# Reading the interface of a minibinder against a cyanobacterial pentapeptide repeat-containing protein

The starting design is a helical minibinder of 91 residues that lays its second helix against a largely helical surface of the target, a pentapeptide repeat-containing protein from Cyanophyceae. All structures and binding effects described here are computed predictions, not laboratory measurements.

Target sequence, possibly one domain of the protein: MNENTDQSRSFTVGDVGGDFKPIGSAMMSDNVQISGTVAESINQLPASPDPTKPGIKELLSQLIEAISTSSDLNDEDKAEALDQVKILAEVGNNPNDEAMKKKAKTAIKILKGTVSGLPNVAKLADSCSKLLPLITNLLGL

Starting binder: QRDRILRLLQRFRREVQTDEDEEDDEDDEEGLMMAAYRYRVKRARRRGDPRRMRRIMQRLRRFLLKFVDPDDREDFAEEFERVARKILRRQ

Folding the sequences together gives this model.
């Protein structure tokens, strides 16, 4: 059952017949929305106390970039992968929560599974092979 | 090998239909892929997207066929279709 489409455009400054009221779904694309909330979760993470060594914030930022710019994943697969990165960021913000650590272990498995289906030469698979062990170690997983 | 793949498939069906997360997934390639496909199907179900669910199941079938001996492909195909029908029909 669909719902809550608001047709609240009696008038607007400008043309009436071609109202540019994109459905909120255009702004609610899973890929776009998930990327935004993942960025917010990453921004809350503490920066590395040693500027010469990347911490969890820097590593998750690199993972987001690798997923978002990948030419090997379609938009739905990117959104699903970014869901997992958000979980990793939430664990970083709540490092003593054992239930969140369990979810993070699952998120790591899902990311590994996602890249296992890619060609071995895919840039994303290479990035994940370097980043995921480091992220796992830093989160205590 | 056929029995292992069929057990993975039945576990997948159970976990998708009960919405439970298994804690003891294997870390080998099959286990990692099954975890990813389980998540993908559950996500598509939550979003009410049966076409996406069907595409995910077709991708899973192609993946699992890599591990099925040619002599077992008919038995696998029958069981896979049974599982897919259960997942896609009354979810």
């Amino acid at each position: 059952m669909n719902e809550n489409t608001d047709q609240s455009r009696s008038f607007t400054v400008g043309d009436v017949g071609g109202d540019f009221k994109p459905i909120g779904s255009a702004m609610m694309s899973d890929n776009v929305q998930i990327s935004g909330t993942v960025a917010e979760s990453i921004n809350q993470l503490p920066a590395s106390p040693d500027p010469t060594k990347p911490g969890i914030k820097e590593l998750l930022s690199q993972l987001i970039e690798a997923i978002s710019t990948s030419s090997d994943l379609n938009d739905e697969d990117k959104a699903e992968a970014l869901d997992q990165v958000k979980i990793l960021a939430e664990v970083g913000n709540n490092p003593n929560d054992e239930a969140m650590k369990k979810k993070a272990k699952t998120a790591i498995k899902i990311l590994k599974g996602t890249v296992s289906g890619l060609p071995n030469v895919a840039k994303l698979a290479d990035s994940c092979s370097k980043l995921l062990p480091l992220i796992t170690n830093l989160l205590g997983l | 090998q056929r029995d292992r793949i069929l057990r993975l498939l039945q576990r997948f069906r159970r976990e998708v239909q009960t919405d439970e997360d298994e804690e003891d997934d294997e870390d080998d390639e099959e286990g990692l892929m099954m975890a990813a496909y389980r998540y993908r199907v559950k996500r598509a179900r939550r979003r009410g997207d049966p076409r996406r669910m069907r595409r995910i199941m077709q991708r899973l079938r192609r993946f699992l066929l890599k591990f099925v001996d040619p002599d077992d492909r008919e038995d696998f195909a029958e069981e896979f279709e049974r599982v897919a029908r259960k997942i896609l029909r009354r979810q």

Residues belong to the binder unless marked as the target's. On helix 2, Leu32, Met33 and Ala36 cover a stretch from target Lys109 to Gly117. Tyr39 rests against target Glu80, Gln84 and Ile110 and hydrogen-bonds to target Asp83 and Gln84.

Arg40 and Arg43, joined by Arg52, Arg55 and Arg59 of helix 3, form salt bridges with an acidic patch: target Glu76, Asp77, Glu80 and Asp83. An acidic binder loop meets target Lys102 and Lys109. Each design is compared with the baseline, the best design so far.

## Design 1: p.Asp49Glu and p.Arg52Leu

Together, p.Asp49Glu and p.Arg52Leu are computed to be unfavorable. In the baseline, Arg52 bridges target Glu76, Asp77 and Glu80, which leucine cannot do. Glutamate at loop position 49 preserves a negative charge that already sits close to target Glu76. No reliable pose emerges, so blaming lost charge pairing is an inference.

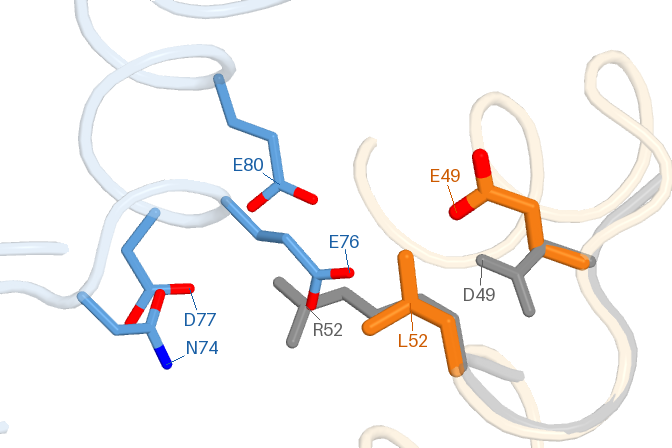
Mutations p.Arg52Leu and p.Asp49Glu are laid onto the earlier pose near target Glu76, Asp77 and Glu80, with old side chains gray, new ones orange and target residues blue. Each close-up shows one of several predicted models, with close polar atoms joined by dashes; some don't hold up in repeat predictions, and the text doesn't count them.

## Design 2: p.Tyr39Leu and p.Arg52Glu

With p.Tyr39Leu and p.Arg52Glu, the modelled interaction gets much weaker, and the binder's placement is uncertain. Leucine lacks the ring and hydroxyl that Tyr39 uses for packing and hydrogen bonding, while Glu52 would face three target acids. Either change could be costly.

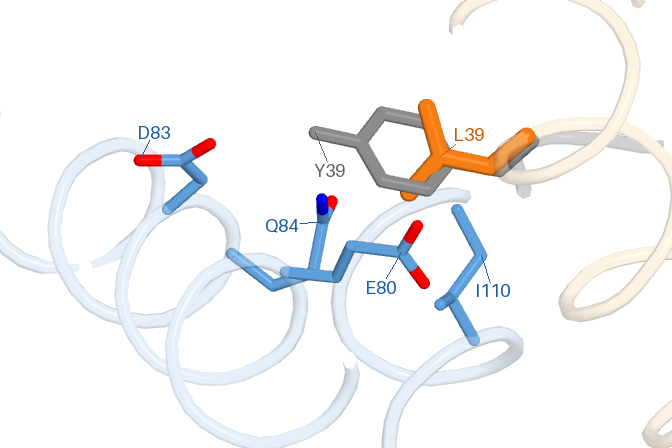
Mutation p.Tyr39Leu is shown with target Glu80, Asp83, Gln84 and Ile110.

## Design 3: p.Leu32Ile, p.Tyr39Ile and p.Asp49Ala

The combination of p.Leu32Ile, p.Tyr39Ile and p.Asp49Ala comes out behind in the prediction. In a shifted pose, Ile39 lies against target Thr106 and Ile110 without tyrosine's hydrogen bonds. Ile32 only grazes target Lys109 and Lys112, and Ala36 loses its packing. Ala49 removes a like charge near target Glu76, but any relief appears to be outweighed.

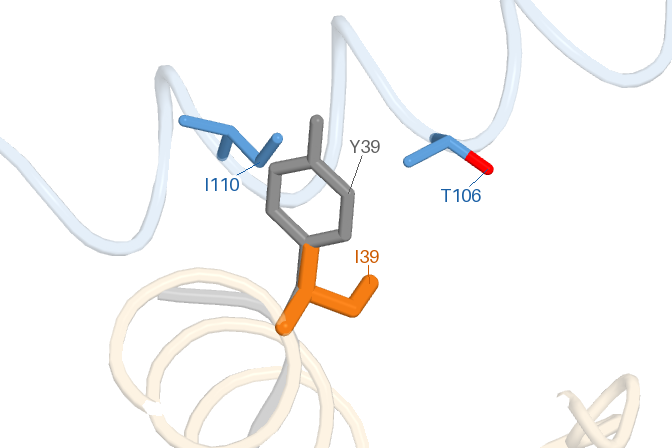
Mutation p.Tyr39Ile appears beside target Thr106 and Ile110, with the old binder laid onto the new pose.

## Design 4: p.Tyr39Phe, p.Arg43Lys and p.Arg47Val

The modelled interaction gets weaker with p.Tyr39Phe, p.Arg43Lys and p.Arg47Val. Phe39 still meets target Gln84 and Ile110 but has no hydroxyl for hydrogen bonding. Lys43 keeps the salt bridge to target Asp83, yet both positions lose their packing against target Glu80. Position 47 makes no steady contact either way, so the two conservative changes are the likelier causes.

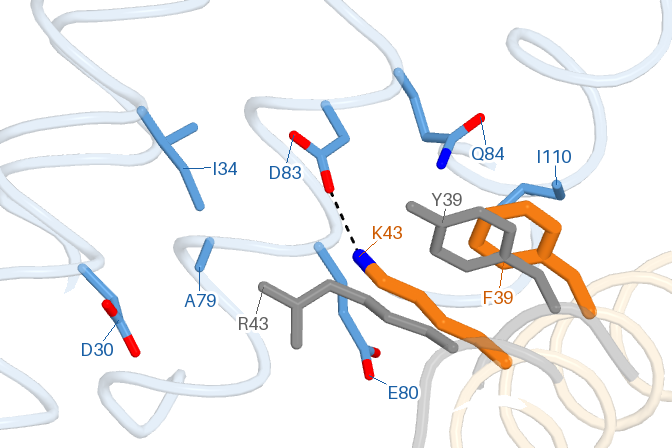
Mutations p.Tyr39Phe and p.Arg43Lys are drawn with target residues including Glu80, Asp83, Gln84 and Ile110.

## Design 5: p.Ala35Ser, p.Tyr39Gln and p.Asp49Glu

Introducing p.Ala35Ser, p.Tyr39Gln and p.Asp49Glu is computed to be strongly unfavorable, with no dependable pose. Glutamine can hydrogen-bond but lacks a broad aromatic face, and Ser35 adds polarity where alanine brushes target Ile110. The repeated losses suggest that position 39 needs both ring and hydroxyl, although it never changes alone.

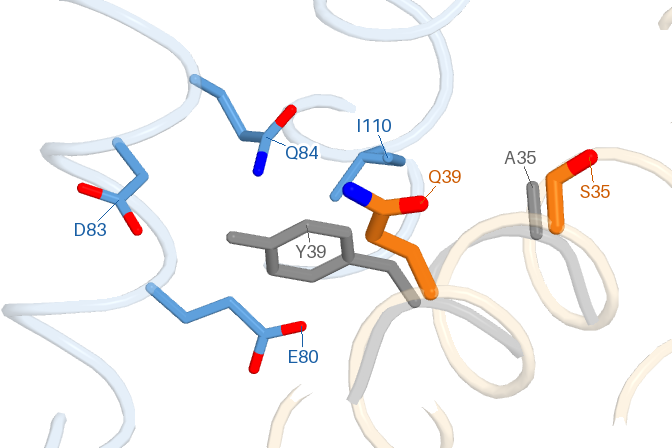
Mutations p.Tyr39Gln and p.Ala35Ser appear with target Glu80, Asp83, Gln84 and Ile110.

## Design 6: p.Glu29Phe and p.Leu32Val

The pair p.Glu29Phe and p.Leu32Val comes out ahead in the prediction. Early in helix 2, Phe29 settles against target Ser116, which glutamate hardly reaches. Val32 retains contact with target Lys109 and Lys112 and adds target Gly113. Closer packing over these small target residues may explain the gain, and both mutations enter the baseline.

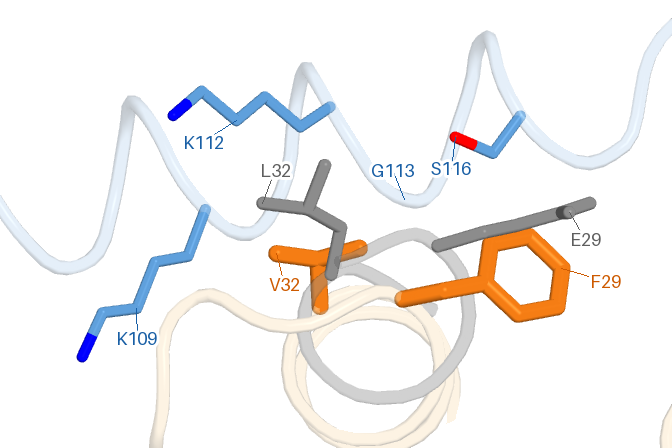
Mutations p.Leu32Val and p.Glu29Phe are shown with target Lys109, Lys112, Gly113 and Ser116.

## Design 7: p.Met33Leu, p.Arg43Leu and p.Arg47Ile

Adding p.Met33Leu, p.Arg43Leu and p.Arg47Ile makes the modelled interaction much weaker and leaves the pose unresolved. In the baseline, Met33 covers target Gly113 and Ser116, Arg43 pairs with target Asp83, and Arg47 has no steady partner. Removing the positive charge at 43, beside the acidic patch, is a plausible cause.

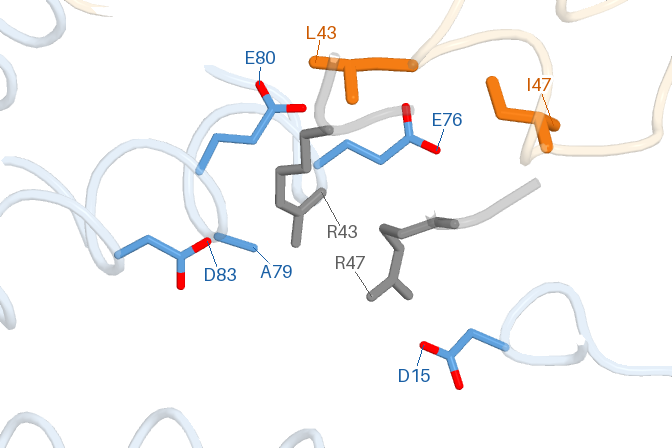
Mutations p.Arg43Leu and p.Arg47Ile are laid onto the earlier pose near target Glu76, Glu80 and Asp83.

## Design 8: p.Ala36Gly, p.Arg47Thr and p.Arg59His

The set p.Ala36Gly, p.Arg47Thr and p.Arg59His is computed to be unfavorable. Glycine removes the methyl group that fits against target Ile110 and Gly113, and the shorter, mostly neutral His59 loses the salt bridge to target Asp77. Thr47 finds no partner. As the pose shifts, Asp25 and Asp27 also lose their polar links to target Lys109, and Phe29 its packing against target Ser116.

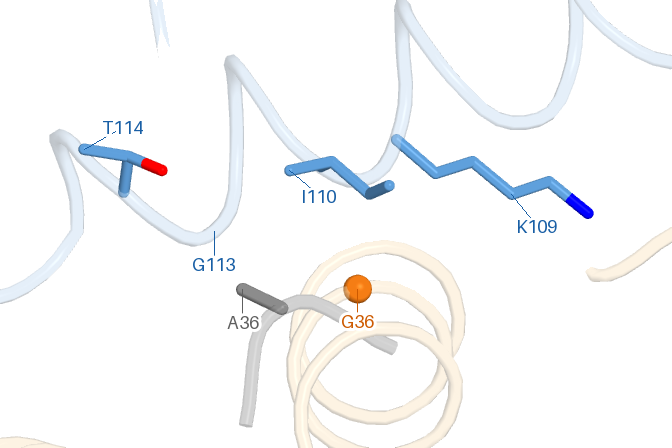
Mutation p.Ala36Gly is drawn with target Lys109, Ile110, Gly113 and Thr114.

## Design 9: p.Met33Leu and p.Phe63Asn

Carrying p.Met33Leu and p.Phe63Asn, this design comes out behind in the prediction. Leu33 only skims target Gly113 and Ser116, where the longer methionine packs. Asn63, on helix 3, gains a faint contact with target Gly117. Looser packing at 33 may be the cost in this particular setting.

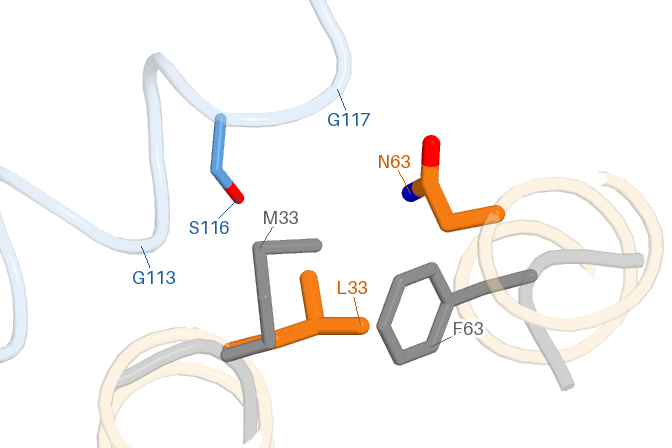
Mutations p.Met33Leu and p.Phe63Asn appear with target Gly113, Ser116 and Gly117.

## Design 10: p.Val32His and p.Arg40Met

The modelled interaction gets far weaker with p.Val32His and p.Arg40Met, and no trustworthy pose remains. Baseline Arg40 forms a salt bridge to target Glu80 and a hydrogen bond to target Thr114, neither of which methionine can replace. Histidine also adds bulk at 32, and this design cannot separate the two effects.

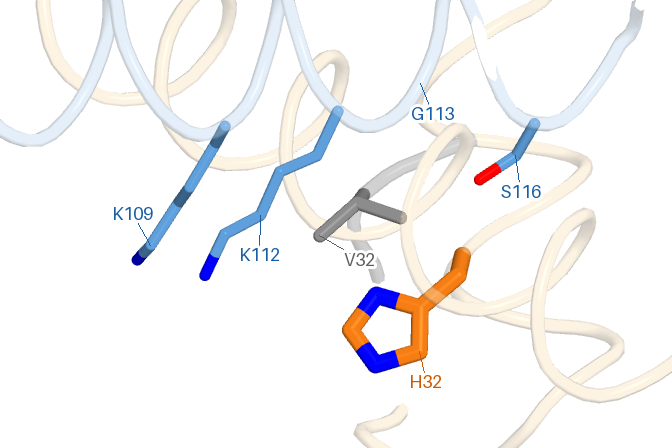
Mutation p.Val32His is laid onto the earlier pose beside target Lys109, Lys112, Gly113 and Ser116.

## Design 11: p.Val32His, p.Phe63Asn and p.Lys66Arg

Combining p.Val32His, p.Phe63Asn and p.Lys66Arg is computed to be favorable, and all three join the baseline. His32 lies against target Lys109 and Lys112, while positions 63 and 66 have no steady target contact. The pose shifts, adding Tyr39 packing against target Asp83 but costing Met33 its packing and Asp27 its salt bridge.

These contacts do not clearly explain the gain. Since histidine is tolerated here, p.Arg40Met becomes the likelier problem in design 10.

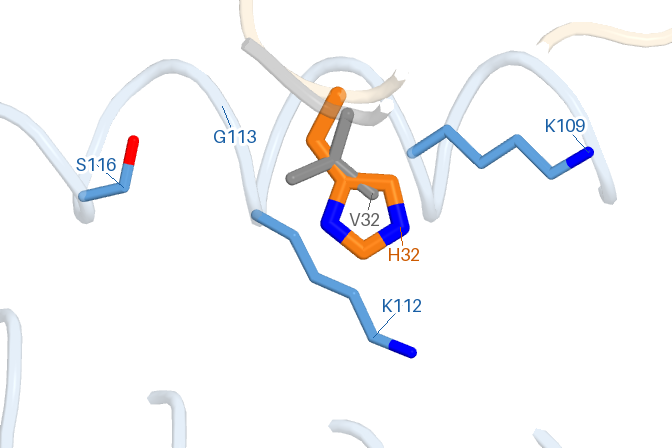
Mutation p.Val32His is shown with target Lys109, Lys112, Gly113 and Ser116.

## Design 12: p.Phe29Glu, p.Met33Leu and p.Arg62Gln

With p.Phe29Glu, p.Met33Leu and p.Arg62Gln, the modelled interaction gets stronger, making this the baseline. In another shifted pose, the restored Glu29 and the new Leu33 both rest against target Ser116, and Arg40 gains a salt bridge to target Asp77. Position 62 has no steady partner before or after.

Leu33 here replaces a methionine that has already lost its packing, unlike in design 9. Its value therefore seems to depend on its neighbors and the pose.

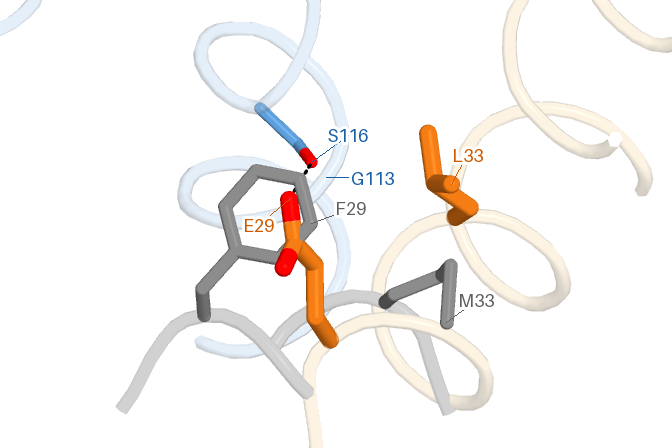
Mutations p.Met33Leu and p.Phe29Glu are drawn with target Gly113 and Ser116.

## Design 13: p.His32Phe and p.Arg47Ile

The design bearing p.His32Phe and p.Arg47Ile comes out behind in the prediction. Phe32 keeps histidine's two lysine partners, and Ile47 trades a glancing contact with target Asp30 for packing against target Ile23. The binder moves, however, and Arg52 loses its salt bridges to target Asp77 and Glu80. That may outweigh both the new packing and a regained bridge from Asp27 to target Lys109.

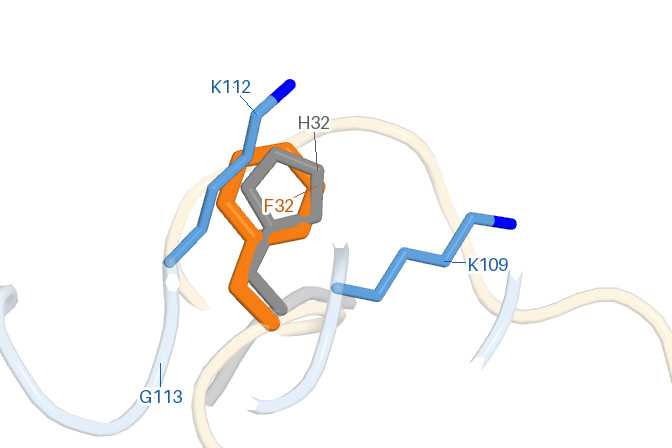
Mutation p.His32Phe appears with target Lys109, Lys112 and Gly113.

## Design 14: p.Ala35Gly and p.Arg89Met

Mutations p.Ala35Gly and p.Arg89Met are computed to be strongly unfavorable. Ala35 only brushes target Lys109 and Ile110, and position 89 on helix 4 has no steady contact. Yet the pose changes: Asp25 loses its backbone hydrogen bond to target Lys109, His32 its packing there, and Tyr39 its hydrogen bond to target Asp83. Glycine may loosen helix 2, though an indirect effect of Met89 remains possible.

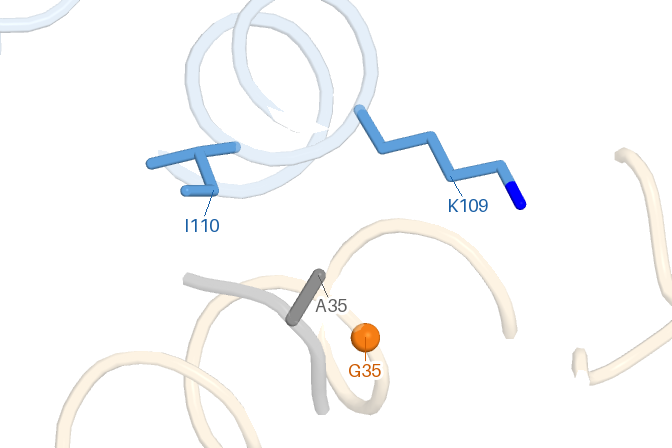
Mutation p.Ala35Gly is shown with target Lys109 and Ile110.

## Design 15: p.Leu88Val and p.Arg90Ser

After p.Leu88Val and p.Arg90Ser, the modelled interaction is essentially unchanged, and the baseline stands. Neither C-terminal position holds a steady target contact, which fits the result. A shift in pose brings Ala35 against target Lys109 without evident benefit.

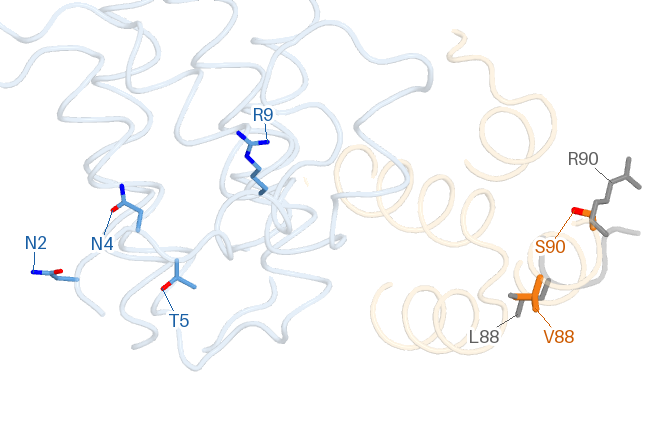
Mutations p.Arg90Ser and p.Leu88Val are drawn with target Asn2, Asn4, Thr5 and Arg9.

## Design 16: p.His32Tyr and p.Asp49Lys

The pair p.His32Tyr and p.Asp49Lys comes out about level in the prediction and is not kept. Like histidine, Tyr32 lies against target Lys109 and Lys112. Lys49 and Arg43 both gain salt bridges to target Glu76, so the contacts alone do not explain the lack of improvement.

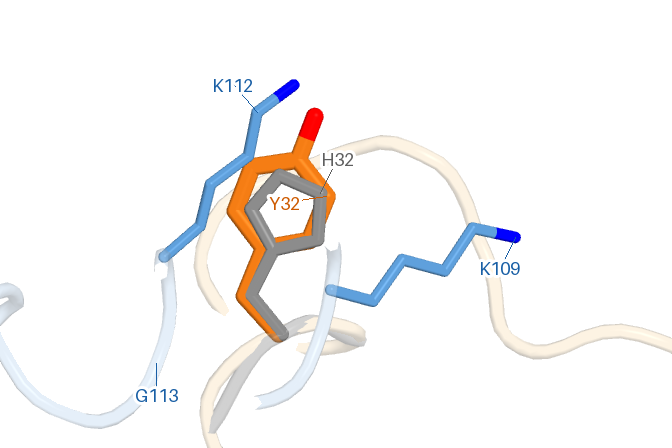
Mutation p.His32Tyr appears with target Lys109, Lys112 and Gly113.

## What this target wants from a binder

Design 12 is the best overall, far ahead of the start in the prediction and with a confidently modelled interface. It carries p.Leu32His, p.Met33Leu, p.Arg62Gln, p.Phe63Asn and p.Lys66Arg, with position 29 back at its original glutamate.

Final binder: QRDRILRLLQRFRREVQTDEDEEDDEDDEEGHLMAAYRYRVKRARRRGDPRRMRRIMQRLRQNLLRFVDPDDREDFAEEFERVARKILRRQ

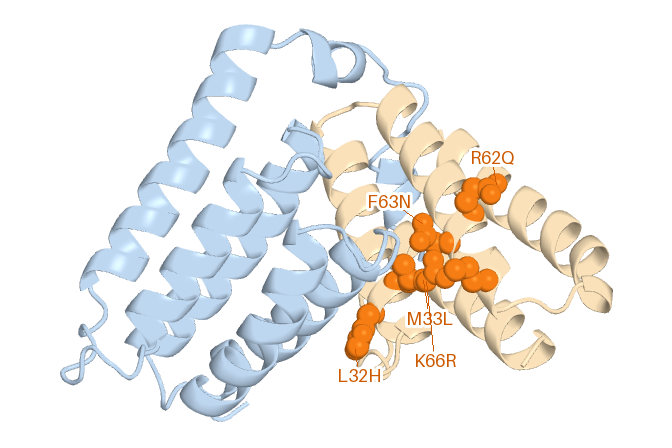
The final complex is shown with the target pale blue, the binder pale orange and side chains that differ from the start as orange spheres.

Because the mutations always come in groups, preferences at single positions are inferences. The predictions favor an interface centered on helix 2, with Tyr39 offering a ring to target Ile110 and a hydroxyl to target Asp83. They favor arginines at 40, 43, 52 and 59 facing the acidic patch, and an acidic loop beside target Lys102 and Lys109.

Alanine suits positions 35 and 36. Position 32 accepts several side chains that lie along target Lys109 and Lys112, including histidine and tyrosine, while the best way to cover target Ser116 from positions 29 and 33 seems to depend on the pose. The predictions argue against replacing Tyr39, putting glycine into helix 2, and removing or reversing the charge of those four arginines.